Scientist: How does a minibinder grip a site where acidic and other polar side chains lie among aromatic rings and loop backbone? That is the problem posed by this DUF952 domain-containing protein from Myxococcota.

The target sequence is: MDEPKRFESHVYKLLERADWESIEGQAEWDGSEVDRRDGFIHFSAADQVAETLRKHFATASELVLLSVSTSTVSLTWEPSRGGALFPHLYGPLPLGAIDRVEHLPRGPSGHELPPTLGLDSQRRE

The starting binder is: SSSSSLLSANLSPEERREYRRRMRRMRREKLAMRKRNRKNAKKRYKRHKKFYAGNKEGLAHSKAWFKKTMKNLAAYKIRILIKYNVN

Co-folded model of the target and the binder:
Amino acid sequence: MDEPKRFESHVYKLLERADWESIEGQAEWDGSEVDRRDGFIHFSAADQVAETLRKHFATASELVLLSVSTSTVSLTWEPSRGGALFPHLYGPLPLGAIDRVEHLPRGPSGHELPPTLGLDSQRRE
Amino acid sequence: SSSSSLLSANLSPEERREYRRRMRRMRREKLAMRKRNRKNAKKRYKRHKKFYAGNKEGLAHSKAWFKKTMKNLAAYKIRILIKYNVN
Repeated sequence: MDEPKRFESHVYKLLERADWESIEGQAEWDGSEVDRRDGFIHFSAADQVAETLRKHFATASELVLLSVSTSTVSLTWEPSRGGALFPHLYGPLPLGAIDRVEHLPRGPSGHELPPTLGLDSQRRE
Repeated sequence: SSSSSLLSANLSPEERREYRRRMRRMRREKLAMRKRNRKNAKKRYKRHKKFYAGNKEGLAHSKAWFKKTMKNLAAYKIRILIKYNVN
């Protein structure tokens, strides 16, 4: 019997730095404007972050990457464009679930992802 | 927040009314957002039940997710009502 969902220890969220600064210090966050419109918060698995960055943040100036522990939030993995499963949260994100906030440096070919991206996912249960 | 409390304590009567109106508006918007989350989670659970028909583990997992999500959203409603508690 095939597993109906993806098991990951962490999921990831890209934000513009200004948006992160506007919510930093709050107990919880309702998501970006797109998330609020859609009625759930969109996350990415480690191997989905690069495409999310390219497709949705190519023109952003300053970005942060949030690493969120899946053990503290109730996610469901749902098909998106192309059939791949993406993690969704139907409710607010507790900011205490964020293990790491990383500022993404801007290199000659755009924003650079941290070399540690995905290492937390290797420790899945 | 603590800064909101300090501002409220030092406000004129007209400024207090504007603060209360702003808080009521925010409460309505947060409750509407929570209601959208809840509605969309229920719709998604119906799709889970169709997708996992005949798959007992998938159905059990989806039901556990749905129960936890509904519990979290009920708690969120209470937090909204506490945070934006104005007349």

Colleague: The binder approaches with its second and third helices. All structures and binding outcomes here are computed predictions, not measurements.

Scientist: Binder Asn40, in helix 2, hydrogen-bonds to the backbone of target Asp38 and rests against target Tyr90. Can the Asn40Asp variant out-bind the starting design?

Colleague: No, it is predicted to fall far short, with no reliable bound arrangement. Aspartate cannot donate the amide's hydrogen bond, and its charge is probably unwelcome near target Asp38.

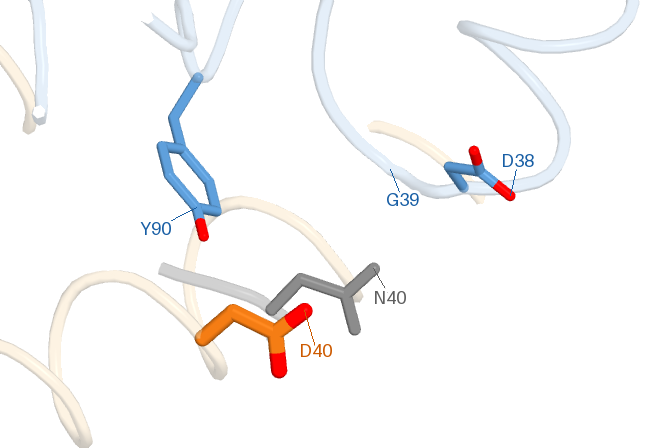
Asn40Asp near target Asp38, Gly39 and Tyr90, with the old side chain gray, the new one orange and target residues blue. These views use one predicted model apiece and draw its polar contacts as dashes; the discussion ignores those that don't recur across predictions.

Scientist: In helix 3, binder Trp65 lies against target Ser74, Thr76 and Tyr90. Gain, loss or no change from Trp65Tyr?

Colleague: A large predicted loss, and the binder's placement becomes uncertain. Tyrosine's smaller, more polar ring probably cannot cover the same surface as the indole.

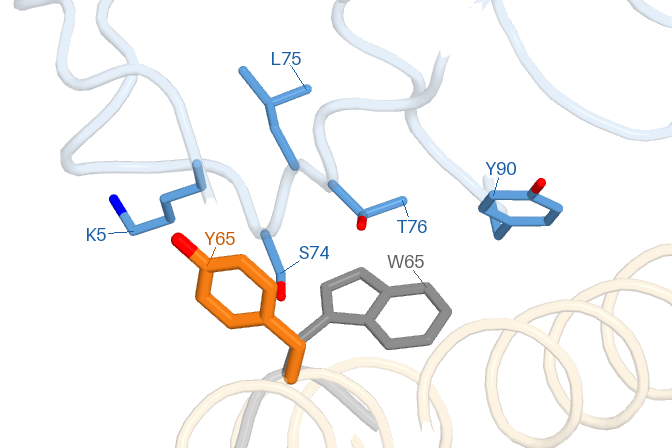
Trp65Tyr overlaid on the earlier design's pose, with target Ser74, Thr76 and Tyr90.

Scientist: Binder Asn55, in a loop, just grazes target Asp2. Would Asn55Asp outcompete the starting design?

Colleague: Plausibly not; the predictions look evenly matched. The aspartate touches target Met1 and hydrogen-bonds to the backbone there and at Asp2, but repulsion from Asp2 may cancel the benefit.

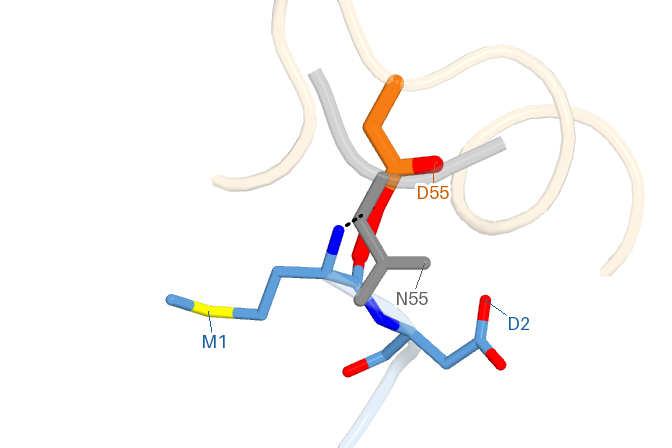
Asn55Asp beside target Met1 and Asp2.

Scientist: Binder Lys68, in helix 3, leans on target Ser74. Can the charge-reversed Lys68Glu variant bind more tightly?

Colleague: No, it ties in the predictions. Glutamate still meets Ser74, although binder Tyr52 and His61 lose their contacts with target Pro4 and Lys5. Charge seems to matter little here.

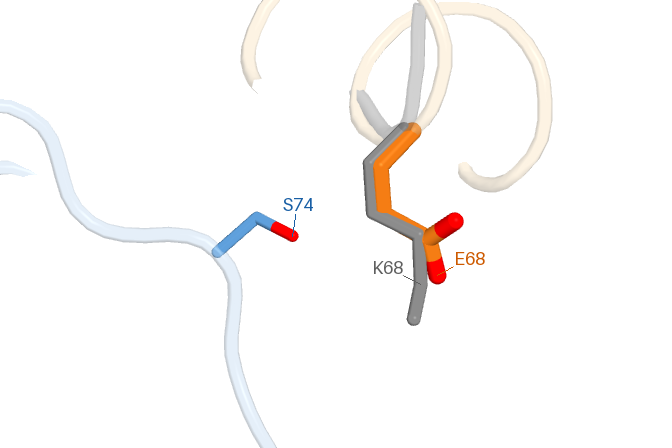
Lys68Glu beside target Ser74.

Scientist: Further along that helix, binder Arg79 forms a salt bridge with target Glu28. Gain, loss or no change from Arg79Ser?

Colleague: A predicted loss. Short, neutral serine hardly reaches Glu28, so the missing salt bridge is the likely cost.

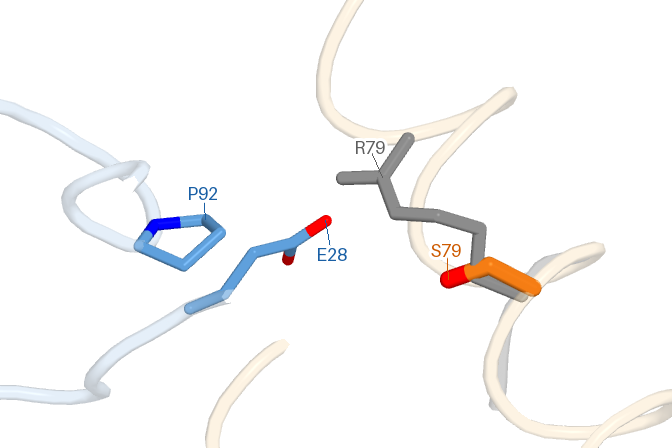
Arg79Ser with target Glu28 and Pro92.

Scientist: Binder His48, in helix 2, only brushes target Thr76 and Glu78. Would His48Glu outcompete the starting design?

Colleague: Yes, the prediction is that it would. Glutamate gains a hydrogen bond to Thr76, which may outweigh having acidic Glu78 nearby. This variant becomes the current lead.

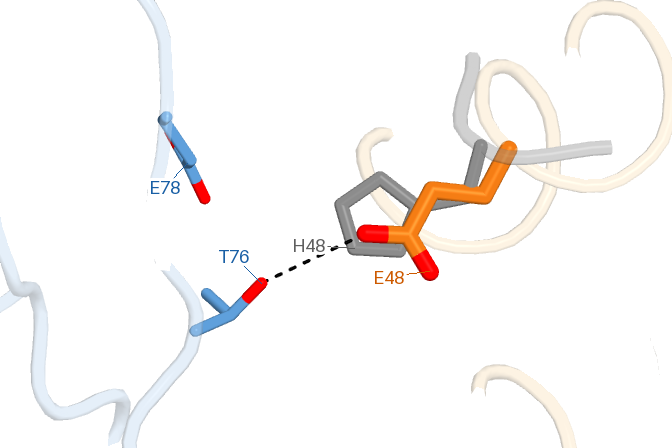
His48Glu with target Thr76 and Glu78.

Scientist: Binder His61, in helix 3, makes glancing contact with target Lys5. Can His61Glu out-bind the current lead?

Colleague: No, it is predicted to fall far short. Glutamate also only skims Lys5, while binder Arg44 gains a hydrogen bond to target Thr76. These contacts do not explain the drop.

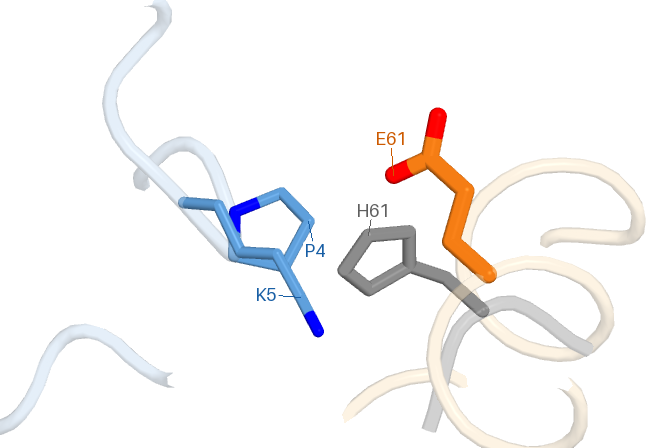
His61Glu near target Pro4 and Lys5.

Scientist: Binder Arg44, in helix 2, lies against target Glu78 and forms a salt bridge with it. Gain, loss or no change from Arg44Ala?

Colleague: A predicted gain. Alanine settles against target Tyr90, and binder Trp65 picks up target Leu75. A small side chain may allow a closer fit that is worth more than the salt bridge. The current lead now carries His48Glu and Arg44Ala.

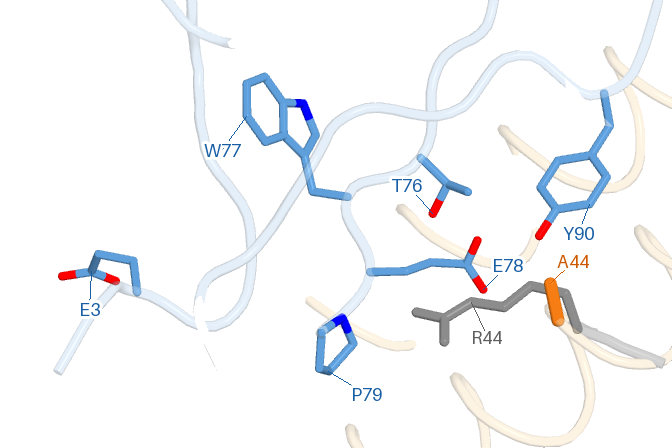
Arg44Ala with target Thr76, Glu78 and Tyr90.

Scientist: In that design, binder His61 rests on target Lys5. Would His61Val outcompete it?

Colleague: Plausibly not; they look evenly matched as modelled. Valine has no lasting contact with the target, while binder Arg36 gains one with target Gly39. The Lys5 contact appears dispensable here.

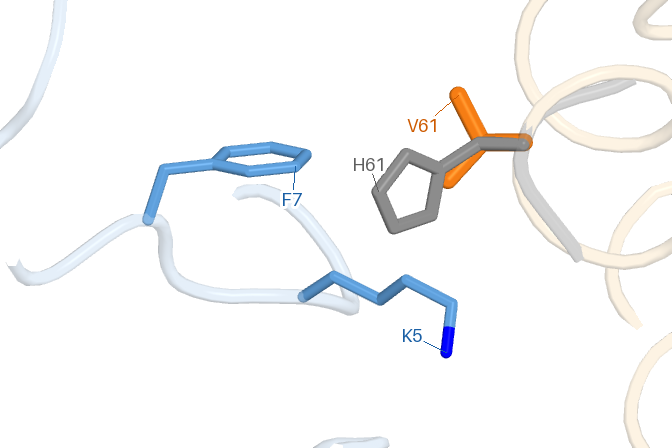
His61Val near target Lys5 and Phe7.

Scientist: Binder Met33, in helix 2, nestles against target Asp30 and Arg36. Can Met33Lys out-bind the current lead?

Colleague: No, its predicted binding is far worse, with no dependable docking position. Lysine could in principle pair with Asp30, but replacing nonpolar packing with a positive charge beside target Arg36 probably costs more.

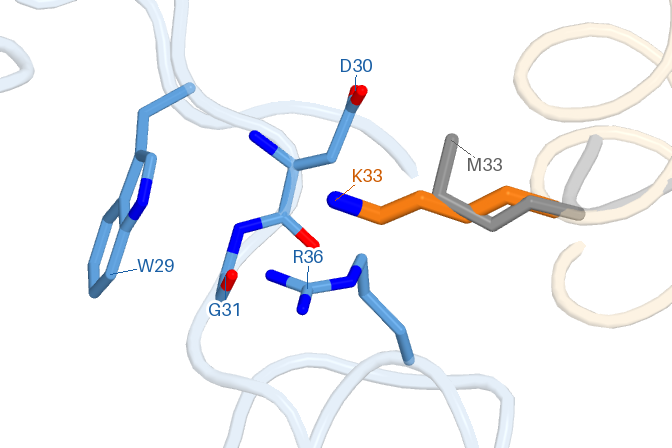
Met33Lys overlaid on the earlier design's pose, with target Asp30 and Arg36.

Scientist: The binder's own Arg36, in helix 2, hydrogen-bonds to the backbone of target Arg36. Gain, loss or no change from Arg36Tyr?

Colleague: A large computed loss, and no convincing complex emerges. A rigid phenol probably cannot reproduce the way flexible arginine reaches out to donate hydrogen bonds to backbone carbonyls.

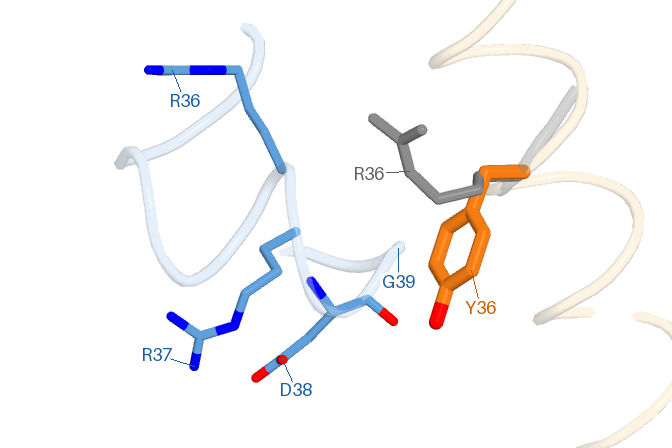
Binder Arg36Tyr overlaid on the earlier design's pose, with target Arg36, Arg37, Asp38 and Gly39.

Scientist: Next door, binder Asn37 touches target Tyr90. Would Asn37Phe outcompete the current lead?

Colleague: Yes, it is expected to. The ring contacts target Asp30, Gly39, Phe40, Ile41, Tyr90, Gly91 and Pro92, apparently filling a largely nonpolar hollow. Binder Arg36 adds a hydrogen bond to the backbone of target Arg37, and binder Arg36 and Asn40 both meet target Gly39, though Asn40 loses its bond to target Asp38. Asn37Phe joins the current lead.

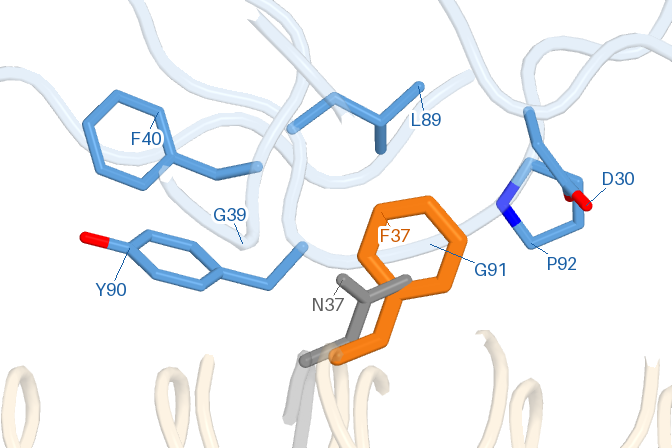
Asn37Phe among target Asp30, Gly39, Phe40, Tyr90, Gly91 and Pro92.

Scientist: Binder His61 still sits against target Lys5. Can His61Asp out-bind this updated design?

Colleague: No, it is a predicted tie. Aspartate keeps that contact, binder Phe51 reaches target Pro79, and binder Tyr52 hydrogen-bonds to the backbone of target Pro4. Negative charge alone therefore seems a poor explanation for the His61Glu result, although the surrounding binder has since changed.

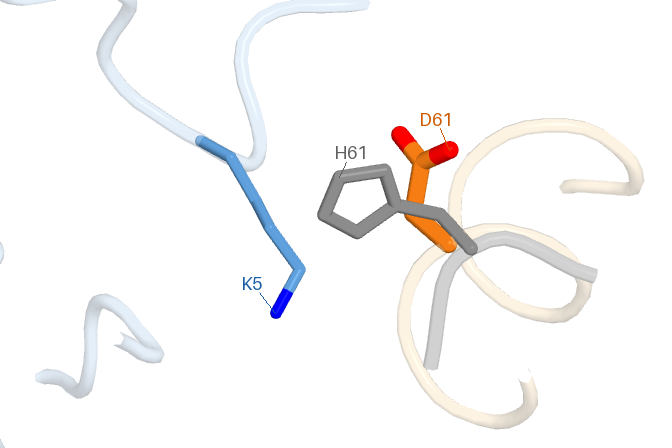
His61Asp beside target Lys5.

Scientist: Binder Glu57, in helix 3, has no consistent partner on the target. Gain, loss or no change from Glu57Asp?

Colleague: No predicted change. Aspartate finds no partner either, so shortening the side chain while keeping its charge probably leaves the interface undisturbed.

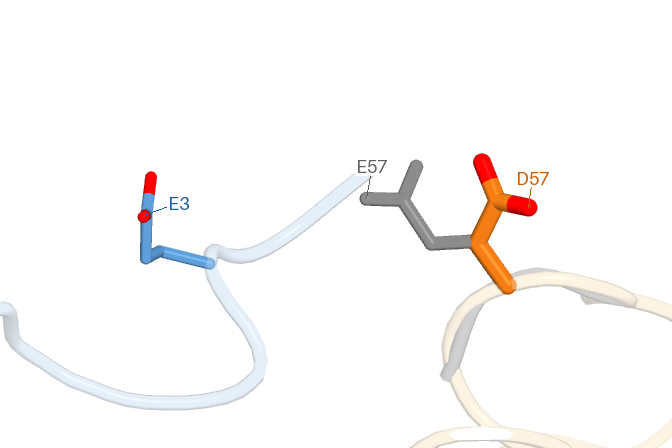
Glu57Asp with target Glu3.

Scientist: Binder Phe51, in helix 2, lies on target Pro4. Would Phe51Leu outcompete the current lead?

Colleague: Plausibly not; their computed binding is about equal. Leucine meets target Pro79 instead, binder Tyr52 hydrogen-bonds to the Pro4 backbone, and binder His61 touches target Phe7. This looks like an even exchange of contacts.

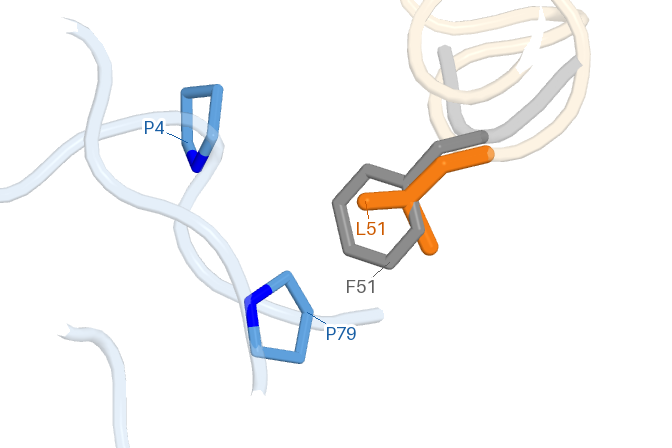
Phe51Leu with target Pro4 and Pro79.

Scientist: Binder Met33 still contacts target Asp30 and Arg36. Can Met33Ile out-bind the current lead?

Colleague: No, the predictions put them level. Isoleucine keeps both contacts. Set beside the lysine result, that suggests nonpolar character matters more here than exact shape.

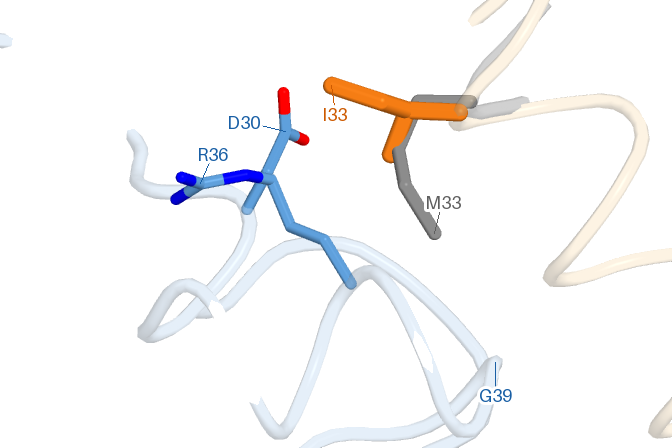
Met33Ile with target Asp30, Arg36 and Gly39.

Scientist: Which design comes out best overall?

Colleague: The one combining Asn37Phe, Arg44Ala and His48Glu. It is predicted to bind far better than the start, and its interface is modelled with confidence.

Its sequence is: SSSSSLLSANLSPEERREYRRRMRRMRREKLAMRKRFRKNAKKAYKREKKFYAGNKEGLAHSKAWFKKTMKNLAAYKIRILIKYNVN

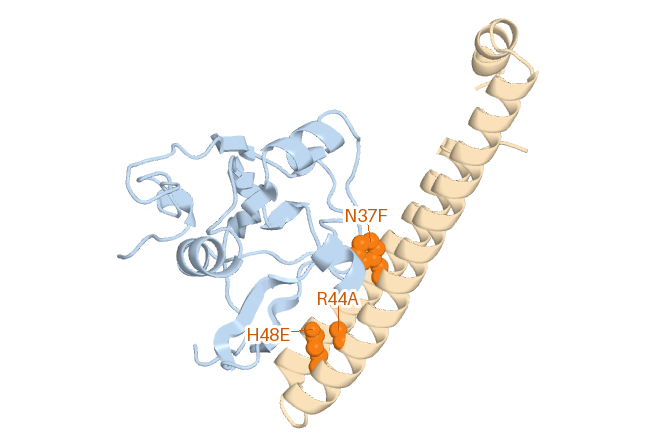
The whole final complex, with the target pale blue, the binder pale orange and the side chains changed by Asn37Phe, Arg44Ala and His48Glu as orange spheres.

Scientist: So what does this target want from a binder?

Colleague: The predictions favor close packing around target Tyr90: an aromatic ring at binder position 37, small alanine at 44 and broad tryptophan at 65. Binder position 33 suits a nonpolar side chain, either methionine or isoleucine. Around that core they favor well-placed polar groups, with binder Arg36 bonding to target backbone, neutral Asn40 beside target Gly39, Glu48 bonding to target Thr76, and Arg79 pairing with target Glu28.

Binder positions 51, 55, 57 and 68 tolerate the substitutions tried, without predicted benefit. Position 61 accepts valine or aspartate in later designs, but glutamate's large predicted loss in an earlier one calls for caution. The predictions also argue against lysine at binder position 33, tyrosine at 36 or 65, aspartate at 40, and giving up the salt bridge at 79.